Designing a minibinder against an XRE family transcriptional regulator

The target is an XRE family transcriptional regulator from Burkholderiaceae.

Target sequence: MTRVEPARAVDWFRVLEDVRRADYTLAEIAQYTQIPRTTLLGYRNLGAEPKHYAGVTLLKLWAQVTGRQPDDAPTVQRMPSVSESLR

Starting binder sequence: SESELDRNARNFVIKRYKSKGLEASEKDIKEFIEDFKLMVKEFLAEIEKVNPNYSNEEKHILLKKIFKENFPEFYDELIPILDSLRPIIKELSQ

Backbone model:
């Protein structure tokens, strides 16, 4: 094994919006995840990205709420290494 | 009556939702404003821990710097909201 395929970026706006559309406020999400409400605001609206532990926690909540698997979380196209190397 | 802060925050939220193919509700806008003010209060508390004698203008300058450092992608779009905070820094401080 010589190279790992680059990951797609999680769309944290969409992840948190999916949870909110299932009738959970940021305050409730903060209660369930132990992530501060204003930190969640940063992830949802202000372009901050969670570190691994917070991200895994949010994806578990998202999966529970949506009935989907964490690996199905919405993603955004960034600059995958494969695309960049082909140009 | 809608304050300058509320108007600028509304515009930001509407644009953010539209960029994702969504329409912002009045609930989405209200919740953003409440959460954003809480975030500002938290940053101001941290600024005051460094030096409780900063003037309101100094606090405003440092607050904008904190937002630029923490949220670089959206900082330019946040400037109108952040400028709307200037006259109410004292109210938002402890």
């Amino acid at each position: 094994m010589t190279r790992v395929e680059p990951a797609r970026a999680v769309d944290w706006f969409r992840v948190l919006e999916d949870v909110r559309r299932a009738d959970y406020t940021l305050a409730e999400i903060a209660q369930y995840t132990q992530i501060p409400r204003t930190t969640l605001l940063g992830y949802r609206n202000l372009g901050a990205e969670p570190k691994h532990y917070a991200g895994v926690t949010l994806l578990k909540l998202w999966a529970q709420v949506t009935g989907r698997q964490p690996d199905d979380a919405p993603t955004v196209q960034r600059m995958p290494s494969v695309s960049e190397s082909l140009r | 009556s809608e304050s300058e802060l509320d108007r600028n925050a509304r515009n930001f939220v509407i644009k953010r939702y539209k960029s994702k193919g969504l329409e912002a509700s009045e609930k989405d806008i209200k919740e953003f404003i409440e959460d954003f003010k809480l975030m500002v209060k938290e940053f101001l508390a941290e600024i005051e821990k460094v030096n409780p004698n900063y003037s309101n203008e100094e606090k405003h300058i440092l607050l904008k710097k904190i937002f630029k450092e923490n949220f670089p992608e959206f900082y330019d779009e946040l400037i109108p909201i952040l400028d709307s905070l200037r006259p109410i820094i004292k109210e938002l401080s402890q």

All structures and binding outcomes described here are computed predictions, and none has been measured.

1. The first variant puts histidine in place of the binder's Asn70, a helix 3 residue with no lasting contact with the target. For this substitution, the model expects binding to hold. His70 makes no regular contact either, which probably explains the result, although binder Lys27 now lies near the like-charged target Arg20. The starting design remains the incumbent, the best design so far.

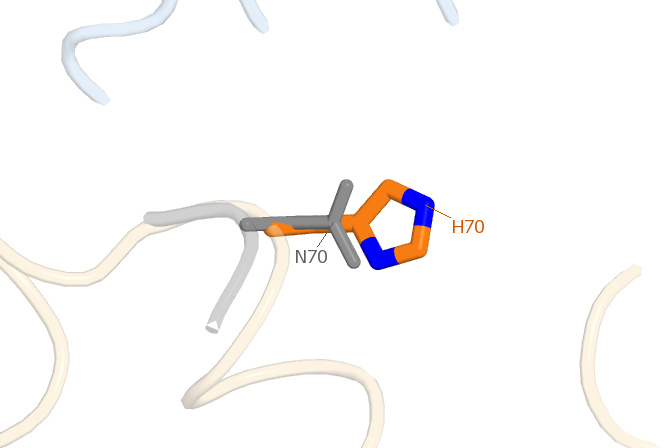
Histidine (orange) in place of binder Asn70 (gray), with no target residue (blue in these close-ups) near enough to draw. Only one of the repeated predictions is pictured each time, with dashes for its possible hydrogen bonds; the text follows the consensus of the predictions, so the two can differ.

2. Serine replaces Lys27 on binder helix 2, where the lysine only grazes target Arg20 and Asp23. The Ser27 form is predicted to grip the target about as tightly, and the incumbent stays. Serine still brushes Arg20, while binder Tyr17 loses its hydrogen bond to that arginine. The lysine's glancing contacts seem to contribute little.

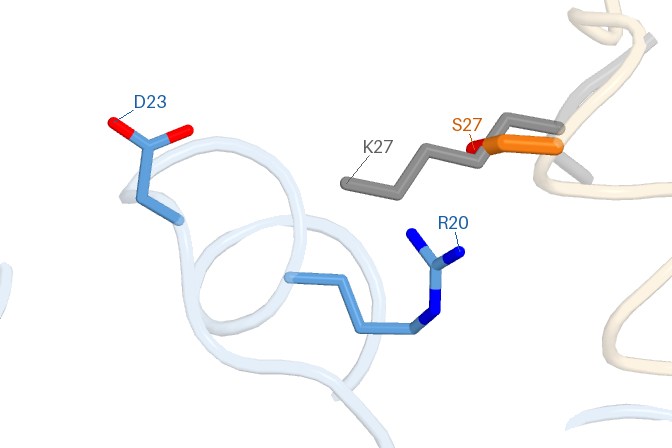
Serine in place of binder Lys27, with target Arg20 and Asp23.

3. Leucine takes the place of Lys65, which sits on binder helix 3 without engaging the target. Bearing this substitution, the binder is expected to bind with much the same strength, so the incumbent stands. Leu65 finds no steady partner either, and a hydrophobic side chain presumably needs target surface to cover before it can help.

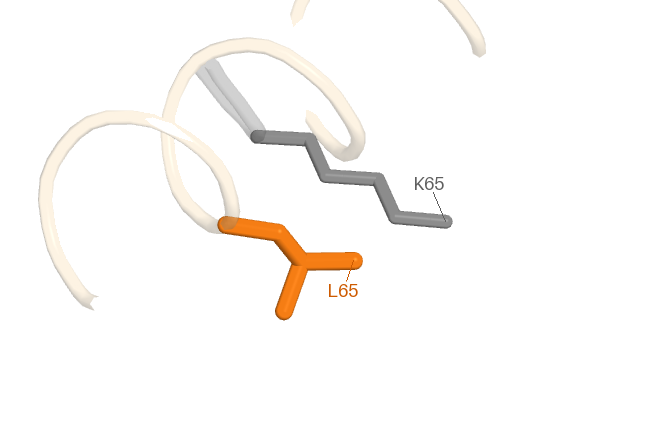
Leucine in place of binder Lys65, with no target residue near enough to draw.

4. This variant has tyrosine in place of Phe32, whose ring on binder helix 2 rests against target Leu41, Asn45 and Leu46. The substitution is a predicted loss for binding, and phenylalanine is kept. Tyr32 still meets Leu41 and Asn45 but loses Leu46. Its added hydroxyl may fit poorly in this largely hydrophobic patch and displace the ring.

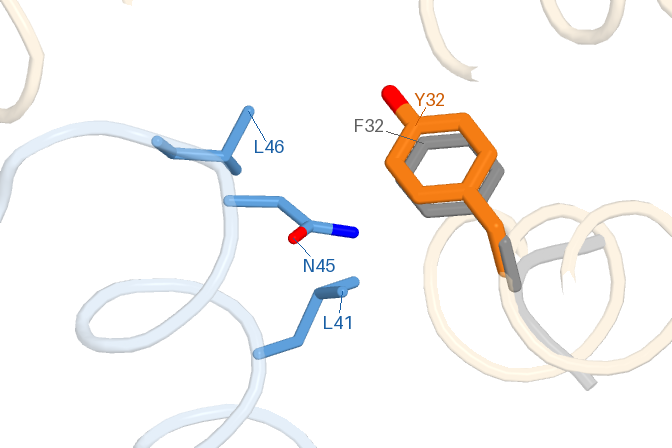
Tyrosine in place of binder Phe32, with target Leu41, Asn45 and Leu46.

5. Tyrosine replaces Arg16 on binder helix 1, where the arginine lies against target Phe13 and hydrogen-bonds to the backbone of target Asn45. The model expects binding to fall, so the incumbent stays. Tyr16 touches Phe13 and Asn45 and bonds instead to the backbone of target Arg44. These contacts do not readily explain the loss, though a broad, rigid ring may be awkward to accommodate here.

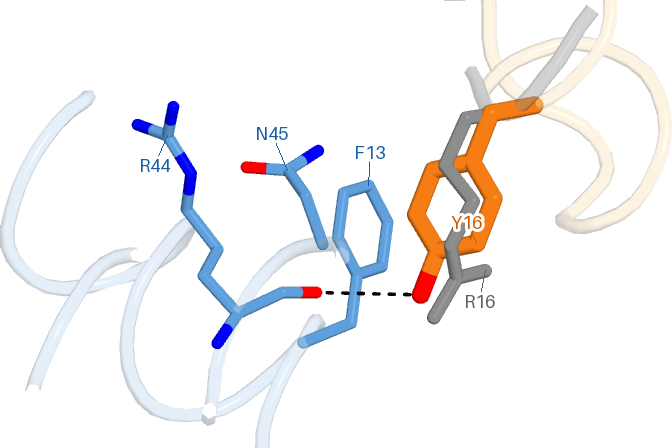
Tyrosine in place of binder Arg16, with target Phe13, Arg44 and Asn45.

6. Threonine takes the place of Asp28 on binder helix 2. The aspartate forms a salt bridge with target Arg20 and also lies near the negatively charged target Glu17. The Thr28 form is predicted to grip the target more tightly and becomes the incumbent. Threonine rests against Arg20 and hydrogen-bonds to it, while that arginine gives up its hydrogen bond with binder Tyr17 and its salt bridge with binder Glu31. A neutral, polar side chain probably helps by holding Arg20 without repelling Glu17.

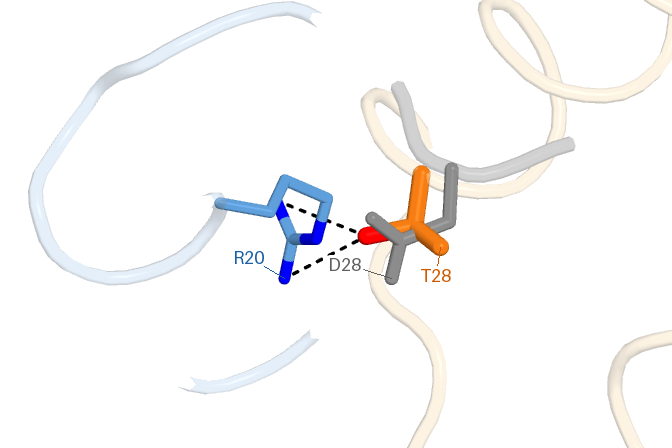
Threonine in place of binder Asp28, with target Arg20.

7. With Thr28 carried forward, threonine replaces Asp35 on binder helix 2. The aspartate makes a salt bridge with target Arg37 and touches target Leu41. Bearing this substitution, the binder is computed to bind more strongly, and it becomes the incumbent. Thr35 nestles among target Leu26, Arg37, Thr38 and Leu41. Binder Glu31 now touches Leu26, hydrogen-bonds to its backbone and forms a salt bridge with target Arg44. Threonine's methyl group likely suits these partly hydrophobic surroundings, and the new Glu31 contacts may supply some of the gain.

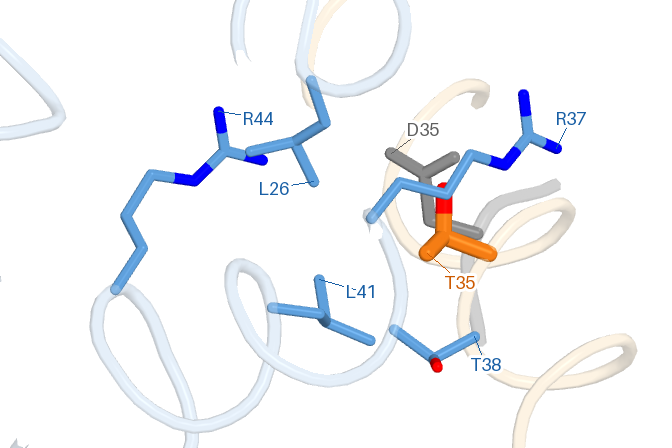
Threonine in place of binder Asp35, with target Leu26, Arg37, Thr38, Leu41 and Arg44.

8. In the incumbent carrying Thr28 and Thr35, glycine replaces Glu31, the helix 2 residue that engages target Leu26 and Arg44. The substitution is a large predicted loss for binding and is dropped. Gly31 has no lasting target contact, binder Thr35 parts from Leu26, and binder Arg16 loses its hydrogen bond to target Asn45. The glutamate's carboxylate probably anchors this region, and glycine may also loosen the helix.

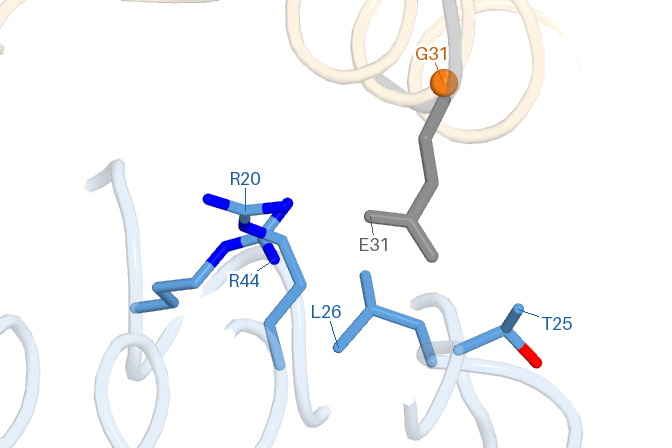
Glycine in place of binder Glu31, with target Arg20, Thr25, Leu26 and Arg44.

9. This variant has threonine in place of Glu34, which skims target Arg37 from binder helix 2. The model expects binding to hold, leaving the incumbent unchanged. Thr34 has no steady partner, binder Lys20 comes near the like-charged target Arg14, and the bond from binder Arg16 to target Asn45 disappears. Position 34 appears too peripheral to matter much.

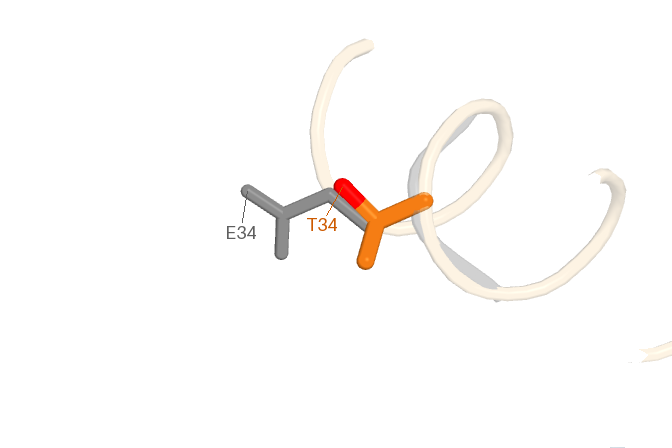
Threonine in place of binder Glu34, with no target residue near enough to draw.

10. Histidine replaces Lys20 on binder helix 1. The lysine forms a salt bridge with target Asp11, leans on target Phe13 and shares a backbone hydrogen bond with target Arg14. The His20 form is predicted to grip about as tightly, and the incumbent stays. Histidine retains only the Phe13 contact, and binder Arg16 releases target Asn45. The lost polar links may be worth little because water competes for them.

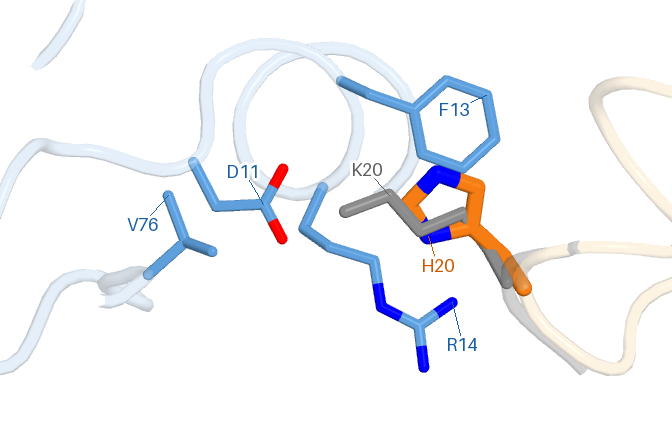
Histidine in place of binder Lys20, with target Asp11, Phe13, Arg14 and Val76.

11. Tyrosine now takes the place of binder Glu34, with its faint contact to target Arg37. Bearing this substitution, the binder has essentially unchanged predicted affinity, so the incumbent stands. Tyr34 also only brushes Arg37, and the bond between binder Arg16 and target Asn45 is absent. Similar results for glutamate, threonine and tyrosine suggest that the target asks little of this position.

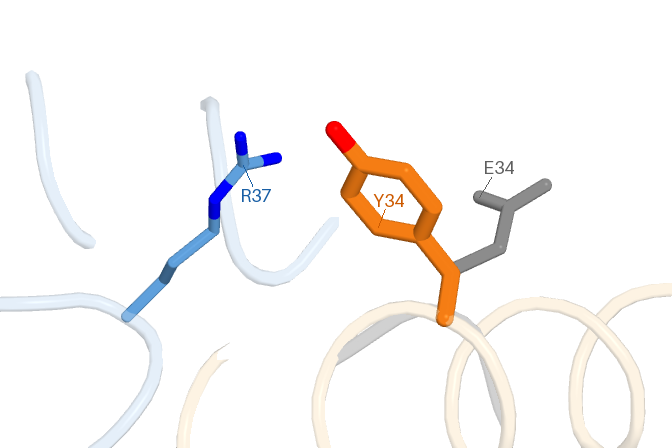
Tyrosine in place of binder Glu34, with target Arg37.

12. Methionine replaces Phe12, whose ring on binder helix 1 sits against target Leu46. The substitution is modelled as binding-neutral and is not carried forward. Met12 scarcely reaches Leu46, and binder Arg16, Lys20 and Phe36 lose their respective links to target Asn45, Asp11 and Leu41. The thinner contacts do not explain the tolerance, although other binder residues around Leu46 may cover it well enough.

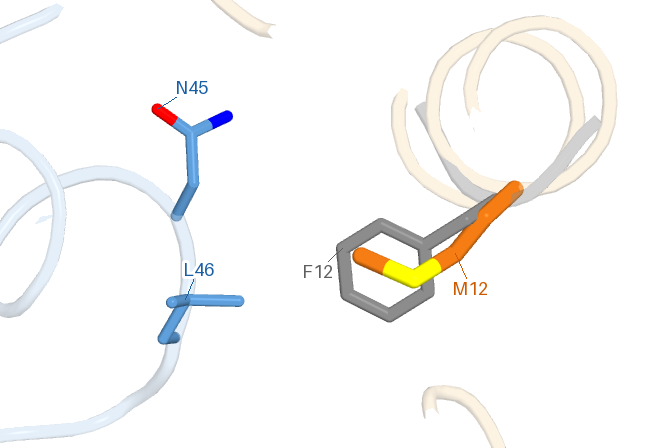
Methionine in place of binder Phe12, with target Asn45 and Leu46.

13. This variant has glutamine in place of binder Glu31, which touches target Leu26, bonds to its backbone and pairs with target Arg44. The model expects binding to fall sharply, and glutamate is kept. The binder adopts a different pose, with Gln31 against target Phe13 and hydrogen-bonded to target Arg14. Glutamine is close to glutamate in size and comfortable in a helix, so the missing negative charge is the likeliest cause shared with the glycine variant.

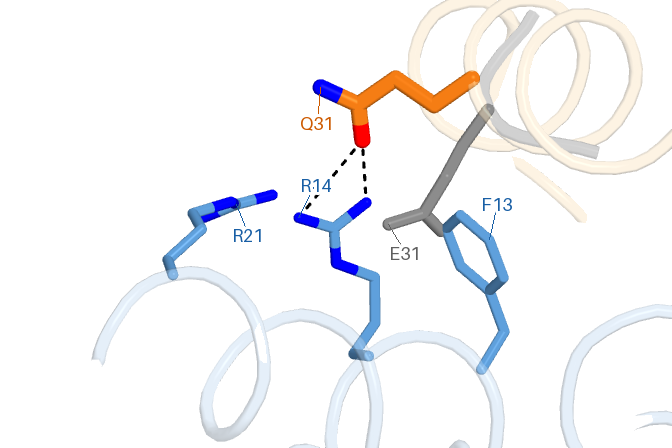
Glutamine in place of binder Glu31, with the incumbent overlaid on the variant's pose beside target Phe13, Arg14 and Arg21.

14. Asparagine replaces Tyr17 on binder helix 1. The tyrosine lies against target Phe13 and Glu17 and hydrogen-bonds to the latter. The Asn17 form is predicted to grip far less tightly, so the incumbent stays. The model cannot place this variant reliably, which leaves its contacts unknown. Asparagine plausibly lacks both the aromatic surface to cover Phe13 and the reach to bond with Glu17.

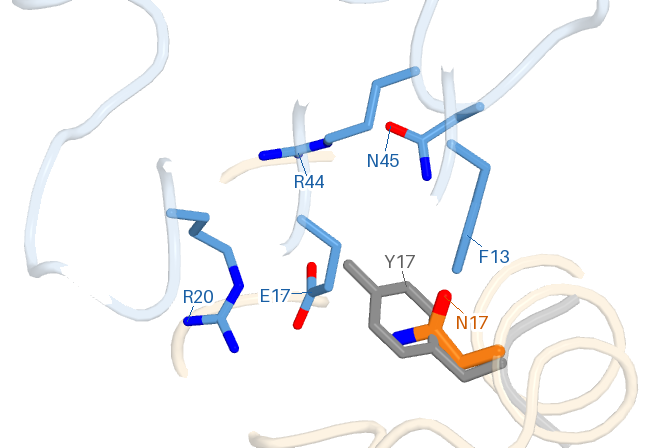
Asparagine in place of binder Tyr17, overlaid on the incumbent's pose beside target Phe13, Glu17, Arg20, Arg44 and Asn45.

15. Leucine takes the place of Phe74, a binder loop residue resting on target Leu46 and Gly47. Bearing this substitution, the binder is expected to bind about as strongly, and the incumbent is retained. Leu74 keeps the same partners, though binder Arg16 lets go of target Asn45. A hydrophobic side chain seems sufficient here, with or without a ring.

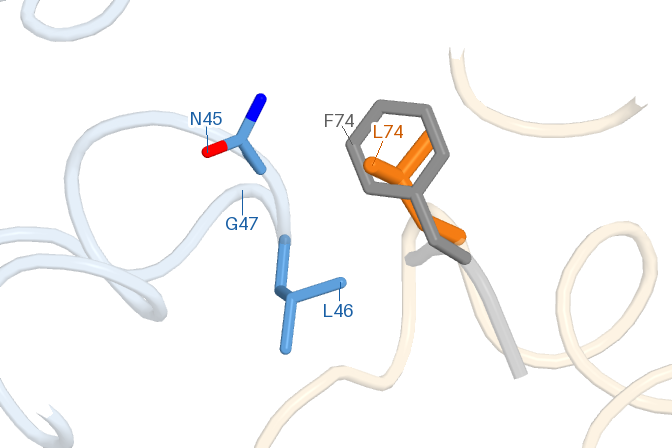
Leucine in place of binder Phe74, with target Asn45, Leu46 and Gly47.

16. Glutamine replaces Glu42 on binder helix 2, where the glutamate touches and hydrogen-bonds to target Thr38. The substitution is predicted to be binding-neutral and is set aside. Gln42 engages Thr38 in the same ways, while binder Arg16 loses target Asn45 and binder Phe36 loses target Leu41. The partner here is uncharged, unlike the arginine facing binder Glu31, which may be why an amide serves as well as a carboxylate.

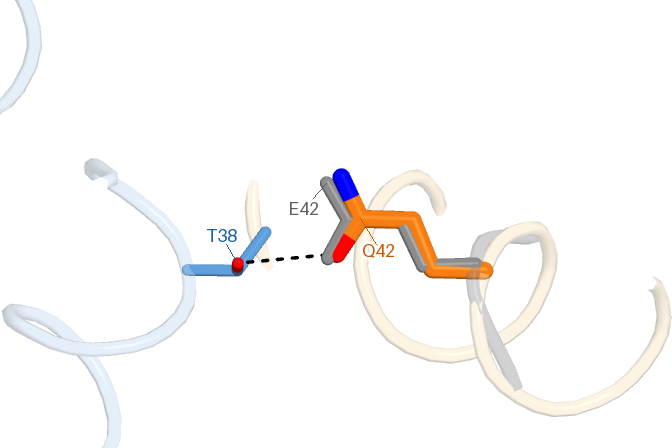
Glutamine in place of binder Glu42, with target Thr38.

17. This variant has glutamine in place of Leu22, a binder loop residue that leans on target Phe13. The model expects binding to hold, and the incumbent stays. Gln22 keeps the Phe13 contact and adds a hydrogen bond to target Arg21, while the bond from binder Arg16 to target Asn45 lapses. The new bond may only repay the cost of drawing polar groups out of water.

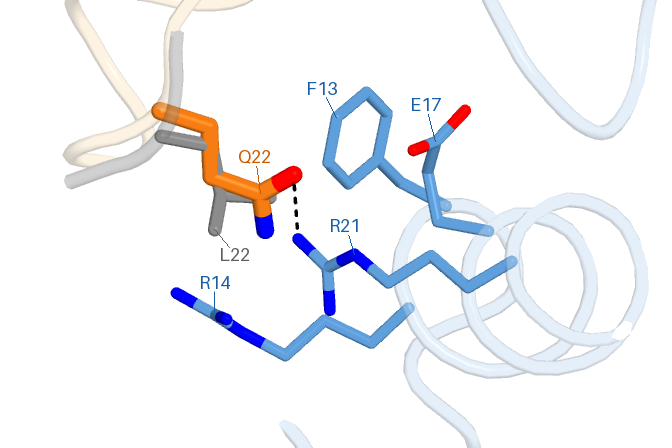
Glutamine in place of binder Leu22, with target Phe13, Arg14, Glu17 and Arg21.

18. Valine replaces binder Arg16, which in the incumbent touches target Phe13 and bonds to the backbone of target Asn45. The Val16 form is predicted to grip about as tightly and is not adopted. Valine makes no lasting target contact, and binder Lys20 and Phe36 lose their links to target Asp11 and Leu41, respectively. The arginine therefore looks dispensable. Tyrosine's earlier loss here may reflect its shape, although that variant lacks Thr28 and Thr35.

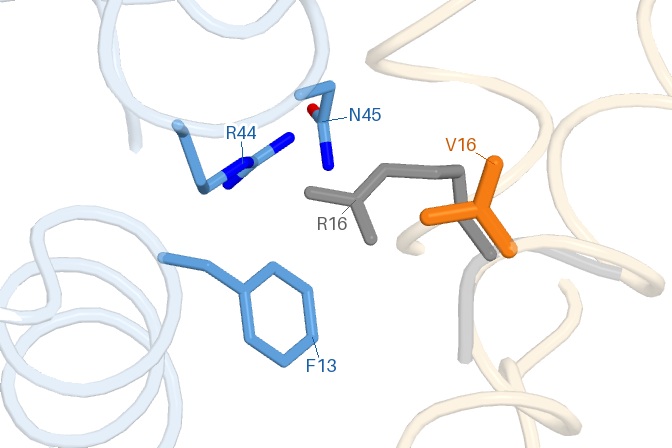
Valine in place of binder Arg16, with target Phe13, Arg44 and Asn45.

The best design overall is variant 7, with threonine in place of both Asp28 and Asp35. Its interface is confidently modelled, and it is predicted to bind far better than the starting design.

Final binder sequence: SESELDRNARNFVIKRYKSKGLEASEKTIKEFIETFKLMVKEFLAEIEKVNPNYSNEEKHILLKKIFKENFPEFYDELIPILDSLRPIIKELSQ

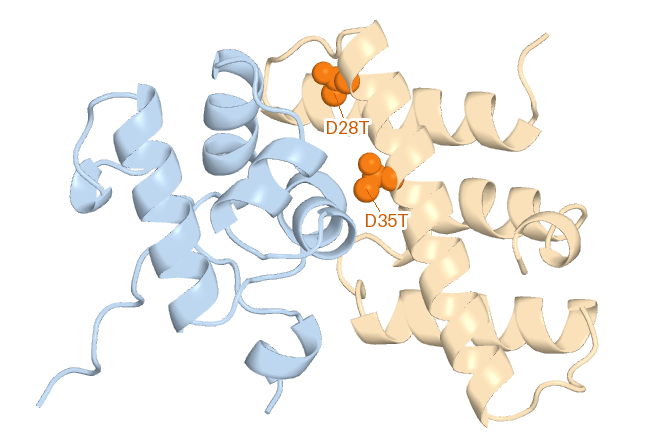
The whole final complex, with the target pale blue, the binder pale orange and the substituted Thr28 and Thr35 side chains as orange spheres.

The predictions favor a binder whose helix 2 places charge selectively. They prefer small, neutral threonine to aspartate at position 28, beside target Arg20, and at position 35, among target Leu26, Arg37, Thr38 and Leu41, even though each aspartate forms a salt bridge. With those threonines present, they strongly favor glutamate at position 31, facing target Arg44 and the Leu26 backbone.

They also favor aromatic side chains at binder positions 17 and 32: tyrosine against target Phe13 and Glu17, and phenylalanine against target Leu41, Asn45 and Leu46. Binder Phe36, Met39, Phe71 and Leu78 add hydrophobic cover around those leucines, though no variant tests them. Binder position 74 accepts leucine or phenylalanine, position 42 accepts glutamine or glutamate, and positions 12, 20, 22, 27, 34, 65 and 70 tolerate the substitutions tried. The binder substitutions to avoid, on these predictions, are tyrosine at 16 or 32 and, above all, asparagine at 17 and glycine or glutamine at 31.